Nanobody mutations against a Rap1a immunity protein domain

The target is a Rap1a immunity protein domain-containing protein from Alphaproteobacteria: MRKSSLAQIAAITAIAFASSMPTYAASESVKTKEFLTYDYASQEYFIKLTINTATVIATQIRPDMAQCIASWYGDTPAETKKKDAEILATMKRLPETYPSAVLIAILQKHCGKFGK

The starting nanobody is: QVQLQESGGGLVQAGGSLRLSCAASGHTGFLRVMGWFRQAPGKEREFVGAITLRKSPTSYADSVKDRFTISRDNAKNTVYLEMNNLKPEDTAVYYCAAALLIWGDYEREEFYAYWGQGTQVTVSS

Predicted starting complex, target first:
Amino acid sequence: MRKSSLAQIAAITAIAFASSMPTYAASESVKTKEFLTYDYASQEYFIKLTINTATVIATQIRPDMAQCIASWYGDTPAETKKKDAEILATMKRLPETYPSAVLIAILQKHCGKFGK
Amino acid sequence: QVQLQESGGGLVQAGGSLRLSCAASGHTGFLRVMGWFRQAPGKEREFVGAITLRKSPTSYADSVKDRFTISRDNAKNTVYLEMNNLKPEDTAVYYCAAALLIWGDYEREEFYAYWGQGTQVTVSS
Repeated sequence: MRKSSLAQIAAITAIAFASSMPTYAASESVKTKEFLTYDYASQEYFIKLTINTATVIATQIRPDMAQCIASWYGDTPAETKKKDAEILATMKRLPETYPSAVLIAILQKHCGKFGK
Repeated sequence: QVQLQESGGGLVQAGGSLRLSCAASGHTGFLRVMGWFRQAPGKEREFVGAITLRKSPTSYADSVKDRFTISRDNAKNTVYLEMNNLKPEDTAVYYCAAALLIWGDYEREEFYAYWGQGTQVTVSS
């Protein structure tokens, strides 16, 4: 049964949006070291969907950041695939972290912070 | 925000042609891809084609390749779907959609953040 991963992702999203929500009750989610054992198609889908969601959110609160993320990520499929490989390489150096946290940190390092 | 408005739909005889337009308004500088989808009654929505907005390569579903062409004007806020040699099976509501990123597989609907309301195309036999 795969409910724990989906429920944790959904709960994290809802809590971040609501800002006053209580802390998570969820167990440990997938760490970066485990994520890196997944097949490439699953890794790529997660990376692309997470960046897409972050960019949509940025259009609402940080439009200049949304522009920066889109330009940074690339203008061709070859460029975005190369960026995915760079992201995975960064994740490899951070095995005890979480994939979404690494992704958000990369975006914020390059394009400014969502909340500030 | 971004709003998309399709126009140009209507009734056309088989073998005829139509040009659909999709005008984007609002904060359009974020957009990287615009695509066309269609949905016939009782069927799932299906990909028709897409154009990237920076480098302008196009991609098409096999069923419409060589009959349909996607282009954009110099203002880059409007894209067109030129439909030639129309067939009754092309009858559908046509939707314009837009995305913020380049991901390579443009038929995946979940990556399109903005959608128009659709315009009806009816091809009579």

The site is mostly helical, spanning target Glu44 to Gln60 and Ala66 to Thr80, with a loop at Gly74, Asp75 and Thr76. The nanobody's CDR3 lies along the first stretch and reaches the loop, while CDR1 and CDR2 mainly face the second. Numbering is sequential along each chain, with no antibody scheme. All structures and binding outcomes here come from prediction, not experiment. Mutations are always in the binder, and each mutant is built on and compared with the incumbent, the best design so far.

Leu101Glu changes a CDR3 residue that rests against target Ile51, Asn52, Ala70 and Tyr73. The mutant ranks far lower and has no reliable pose. Burying a carboxylate in this largely nonpolar patch probably costs too much.

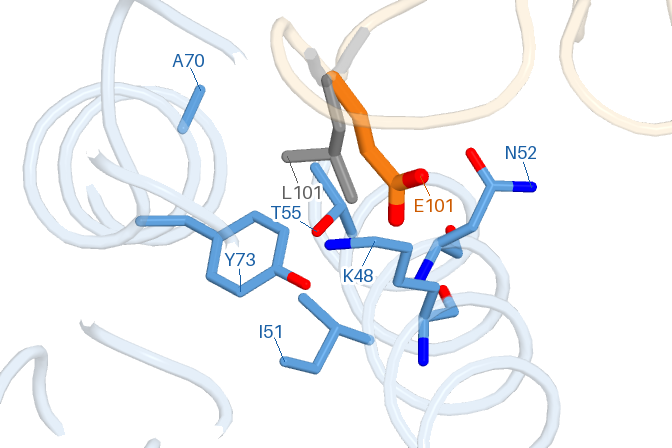
Leu101Glu on the incumbent's pose near target Ile51, Asn52, Ala70 and Tyr73, with the old side chain gray, the new one orange and target residues blue. Here and below, any dashes link polar atoms that lie close in one sampled model; the text follows the consensus of the predictions, so the two can differ.

Arg32Phe comes with Tyr106His. In CDR1, Arg32 touches target Ala70, hydrogen-bonds to Ser71 and forms a salt bridge with Asp75, while Tyr106 in CDR3 only grazes Pro77. The pair is a large predicted loss, with no dependable placement. Phenylalanine cannot make arginine's polar bonds, though either mutation could be responsible.

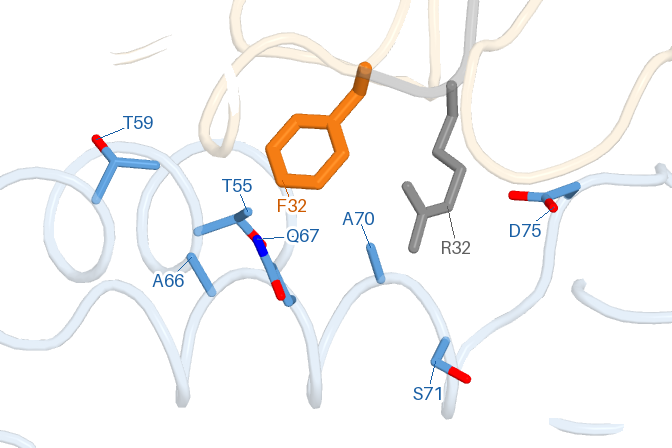
Arg32Phe near target Ala70, Ser71 and Asp75.

Arg32Ser, Arg54Lys and Phe111Lys alter both arginines paired with target Asp75, along with a CDR3 ring lying against Tyr45, Lys48, Leu49 and Asn52. This mutant scores far below the incumbent, and its pose is uncertain. Weaker pairing with Asp75 and a new positive charge beside Lys48 are both plausible causes.

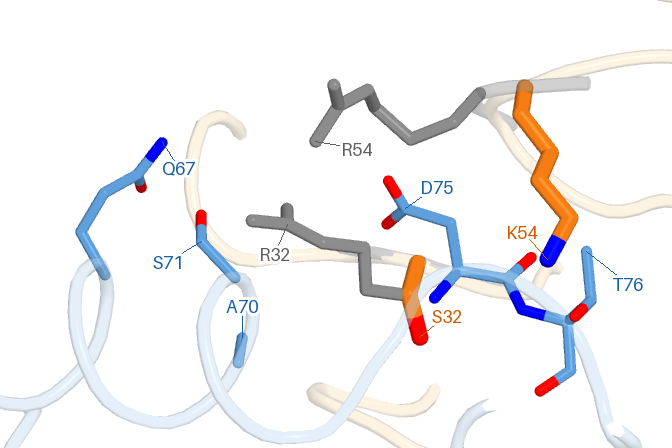
Arg54Lys and Arg32Ser on the incumbent's pose, near target Ser71, Asp75 and Thr76.

Arg32Leu and Arg54Lys change the same two partners of Asp75 while keeping Phe111. The result is a much poorer predicted binder, again without a settled pose. Leucine has no charge and lysine lacks arginine's broad hydrogen-bonding head, but their effects cannot be separated.

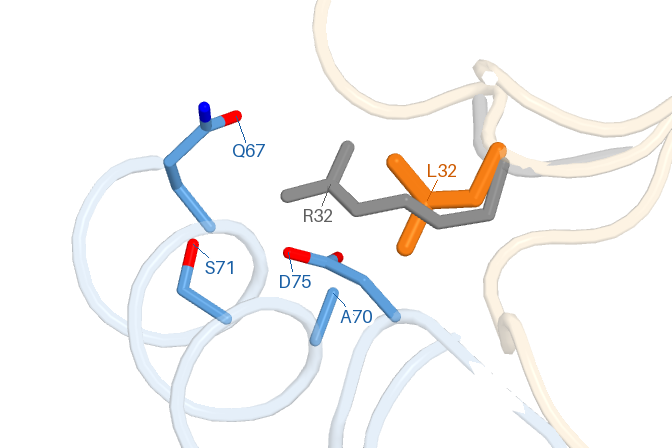
Arg32Leu on the incumbent's pose, near target Ala70, Ser71 and Asp75.

Arg32Gln alone replaces the side chain that reaches target Ala70, Ser71 and Asp75. It is predicted to be strongly deleterious, leaving no convincing complex. Glutamine can still hydrogen-bond, so arginine's charge or reach seems to matter.

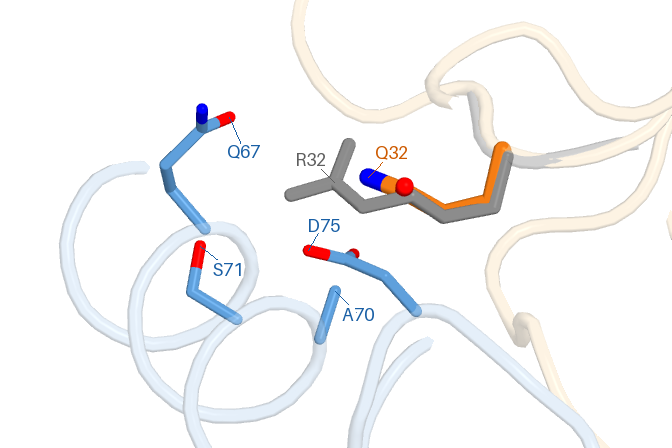
Arg32Gln on the incumbent's pose, near target Ala70, Ser71 and Asp75.

Tyr106Lys swaps the ring that skims target Pro77 for a flexible, charged chain. The mutant ranks far lower and cannot be placed with confidence. So faint a contact does not explain this; the tyrosine may help shape CDR3.

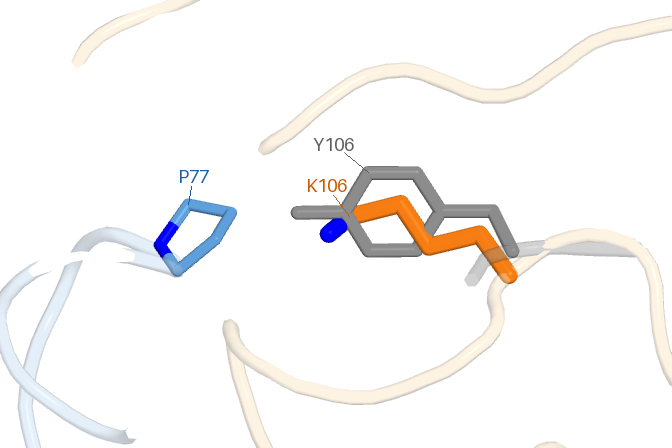
Tyr106Lys on the incumbent's pose, near target Pro77.

Phe30Leu trims a CDR1 residue that lies against target Thr59, Pro63 and Gln67. It scores above the starting design and becomes the incumbent. Leu30 keeps only Gln67, while binder Leu100 now reaches Thr59. The smaller side chain may let CDR3 settle closer to the helix.

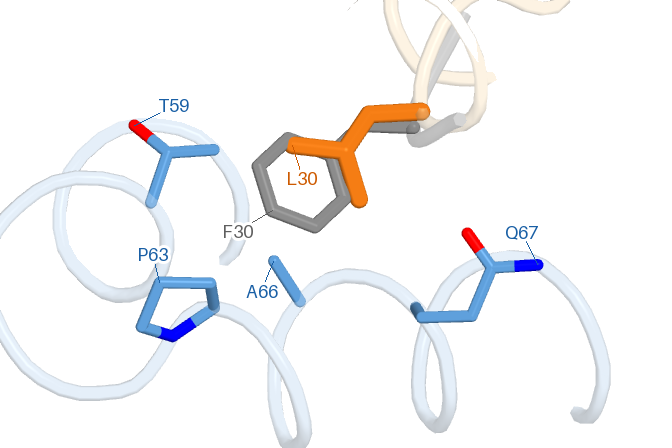
Phe30Leu near target Thr59, Pro63, Ala66 and Gln67.

His27Asn, Leu100Ile and Tyr106His arrive together. His27 has no stable contact, Leu100 covers target Thr55, Val56 and Thr59, and Tyr106 brushes Pro77. The mutant is a poorer predicted binder. Ile100 misses Thr59, neither Asn27 nor His106 engages the target, and binder Ile102 loses its backbone hydrogen bond to Thr80, although Arg54 gains packing against Asp75. Isoleucine's branching may fit less well, but it is not tested alone.

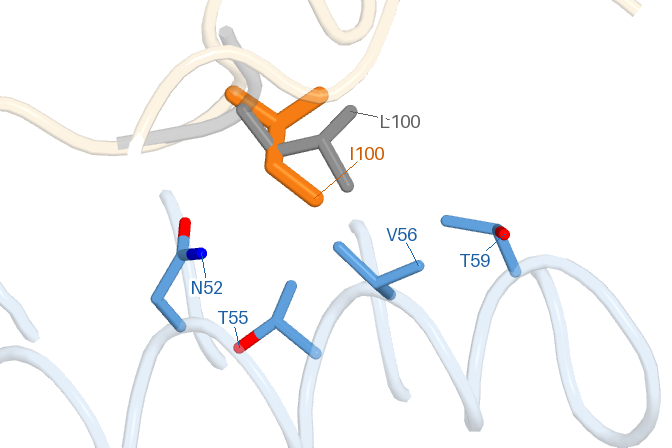
Leu100Ile near target Thr55, Val56 and Thr59.

Gly29Tyr and Ala113Val enlarge residues that hardly reach target Gln67 and Val56, respectively. Together they give a predicted gain, and both are carried forward. Tyr29 now lies against Gln67 and Val113 against Val56, while binder Arg32 picks up contact with Ala70. Filling gaps at the rim probably helps, though each mutation's share is unknown.

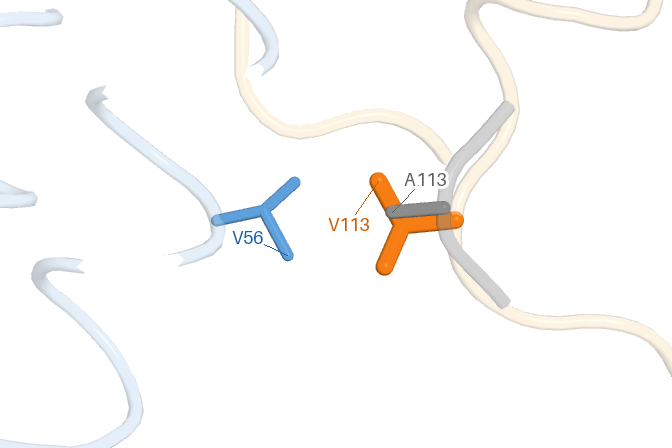
Ala113Val beside target Val56.

Arg32Ile and Arg108Trp put hydrophobic side chains in place of arginines that, in this incumbent, rest on target Ala70 and Tyr45, respectively. The mutant scores far below it and finds no trustworthy pose. Isoleucine offers nothing to nearby Asp75, and tryptophan may be too bulky beside Tyr45.

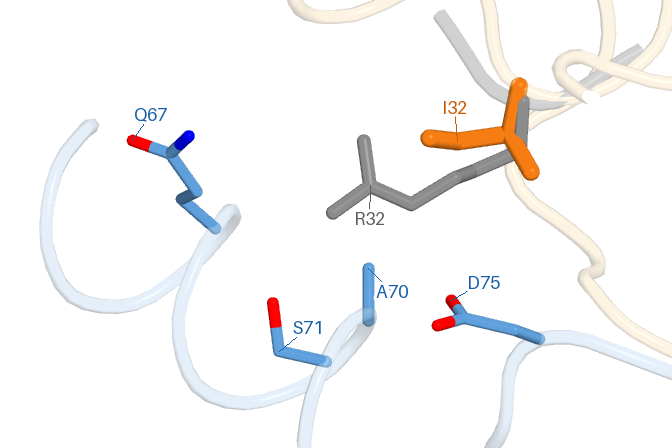
Arg32Ile on the incumbent's pose, near target Ala70, Ser71 and Asp75.

Leu100His and Gly104Leu change the leucine over target Thr55, Val56 and Thr59 and a CDR3 glycine just within reach of Pro77. A large predicted loss follows, with the binder's position unresolved. A polar ring may suit that methyl-rich surface poorly, or the loop may need glycine's flexibility.

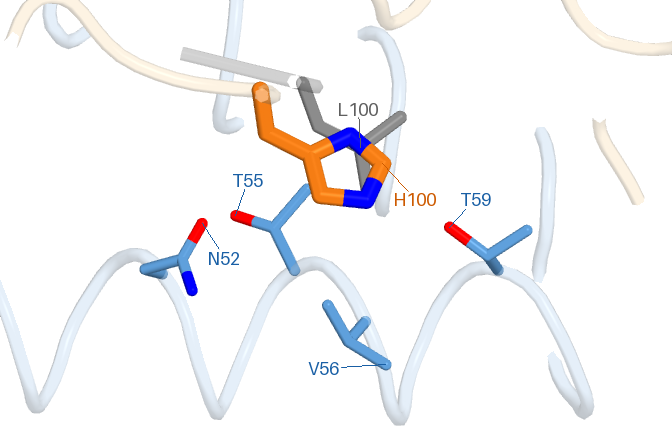
Leu100His near target Thr55, Val56 and Thr59.

Ser56Gly, Trp103Pro and Glu109Arg are combined next. Of the old residues, only Trp103 has a steady contact, with target Lys48. The mutant ranks higher and takes over as incumbent with all three mutations. Gly56 lightly touches Pro77, Pro103 barely meets Lys48, and Arg109 makes no lasting contact. Elsewhere in the binder, Leu30 gains Ala66, Arg32 packs against Asp75 and forms a salt bridge with it, and Leu101 loses Ala70. The benefit may come indirectly from loop shape, and no single mutation can be credited.

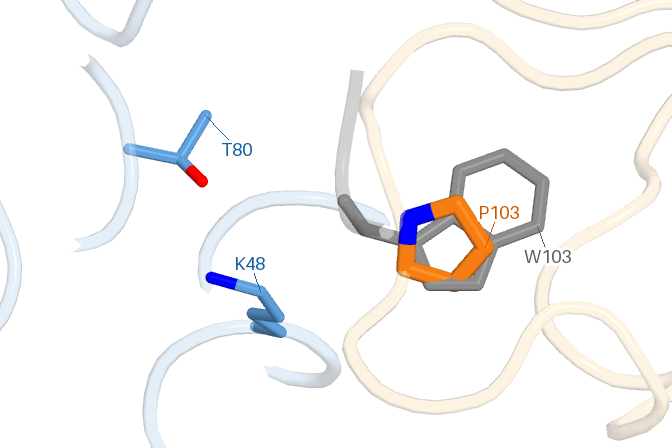
Trp103Pro near target Lys48 and Thr80.

Arg32Thr shortens the residue that now touches target Ala70 and pairs with Asp75. It is predicted to be deleterious. Thr32 holds no steady contact; binder Leu30 and Leu100 gain Thr59, Leu30 loses Ala66, and Leu101 trades Lys48 for Thr55. This rearranged packing apparently cannot make up for the missing arginine.

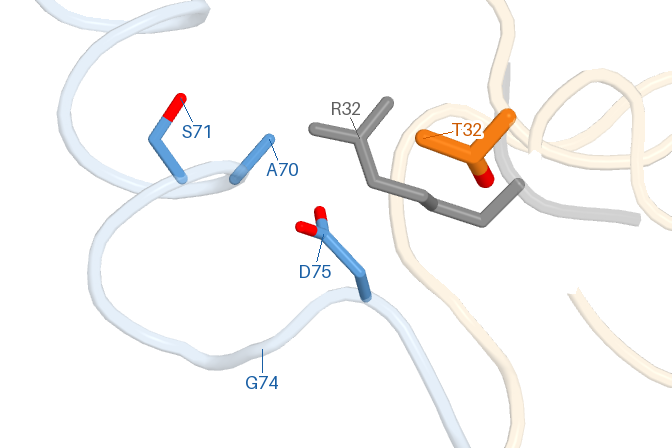
Arg32Thr near target Ala70, Ser71, Gly74 and Asp75.

Arg32His and Arg54Ser replace both residues that form salt bridges with target Asp75. The mutant is a far poorer predicted binder, with no credible pose. Serine and a mostly neutral histidine probably leave the aspartate without a charged partner.

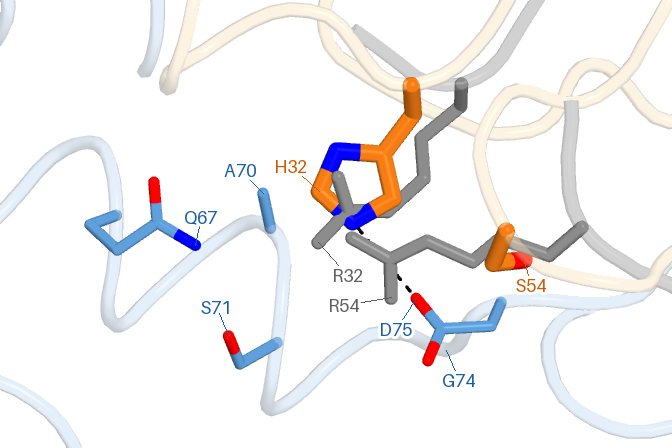
Arg32His and Arg54Ser near target Ala70, Ser71 and Asp75.

Tyr106Glu and Arg108Lys alter a marginal contact with target Pro77 and a firmer one with Tyr45. The pair ranks far lower. Neither new residue holds a contact. Binder Arg32 gains a hydrogen bond to Ser71 but loses packing against Asp75, and Leu101 trades Lys48 for Ala70. Lysine may lie less well against Tyr45 than arginine's flat head does, though the earlier Tyr106Lys result makes position 106 suspect too.

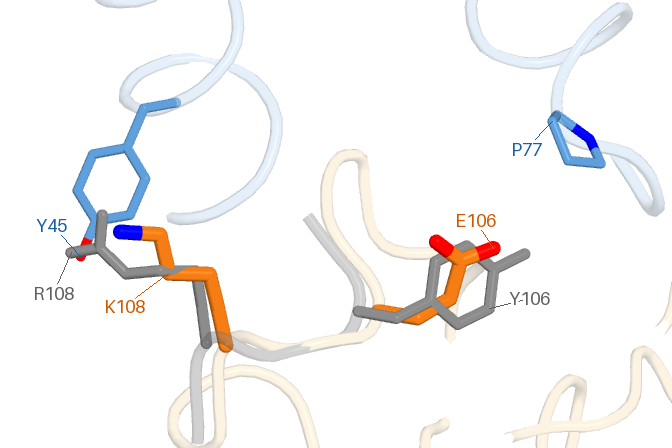
Arg108Lys and Tyr106Glu near target Tyr45 and Pro77.

Arg32Lys, Leu100Lys and Ile102Leu change residues that respectively meet target Ala70 and Asp75, Thr55 and Val56, and Asp75 through Pro77. This mutant scores far below the incumbent. The binder shifts, and both lysines only graze Asn52. Leu102 keeps the isoleucine's contacts and adds Thr80, binder Lys55 gains Asp75, and Leu101 reaches Tyr45 and Leu49, but Tyr29 and Leu30 lose their hold around Gln67. A charge on the Val56 patch or lysine's different geometry at position 32 could drive the shift.

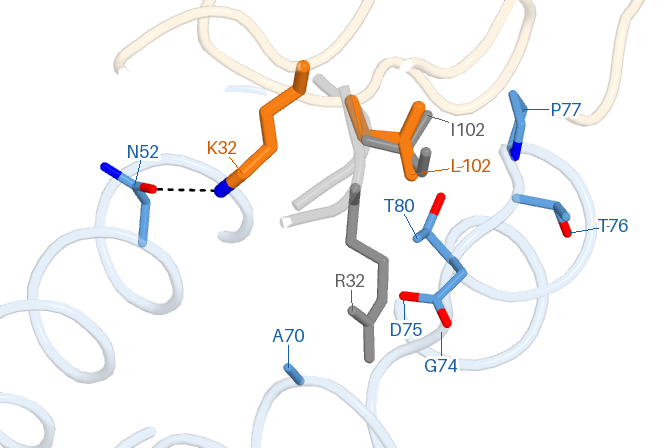
Ile102Leu and Arg32Lys near target Asn52, Ala70, Asp75, Pro77 and Thr80.

The best design overall carries Gly29Tyr, Phe30Leu, Ser56Gly, Trp103Pro, Glu109Arg and Ala113Val. It ranks far higher than the start, and its interface is predicted with confidence.

Its sequence is: QVQLQESGGGLVQAGGSLRLSCAASGHTYLLRVMGWFRQAPGKEREFVGAITLRKGPTSYADSVKDRFTISRDNAKNTVYLEMNNLKPEDTAVYYCAAALLIPGDYERREFYVYWGQGTQVTVSS

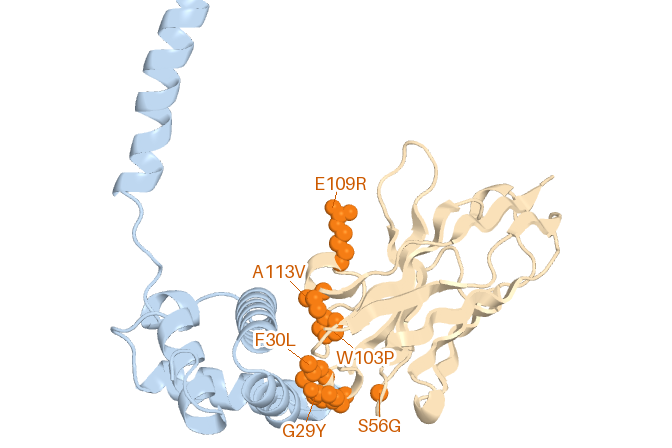
The final complex, with the target pale blue, the binder pale orange and the side chains that differ from the start as orange spheres.

The predictions favor a binder that meets target Asp75 with arginines at positions 32 and 54. Every mutant lacking Arg32 ranks lower, including two single mutants, whereas Arg54 is only ever changed alongside it. On the helices they favor nonpolar side chains: Leu101 against Lys48, Ile51, Asn52 and Tyr73, Leu100 and Val113 over Val56, and Leu30 with Tyr29 around Gln67. The best model also places Ile102 along Asp75 to Pro77 and surrounds Tyr45 with Arg108, Phe111 and a hydrogen bond from Glu110, although none of these is tested alone.

The predictions argue against replacing Arg32, putting an acid at position 101, or giving up Tyr106 despite its slight contact. On weaker evidence, from combined mutants, they also disfavor polar or charged residues at 100 and 111. Large rings at 30 and 103 appear dispensable, and the room for predicted gains seems to lie in the fit at the rim and the shape of the loops.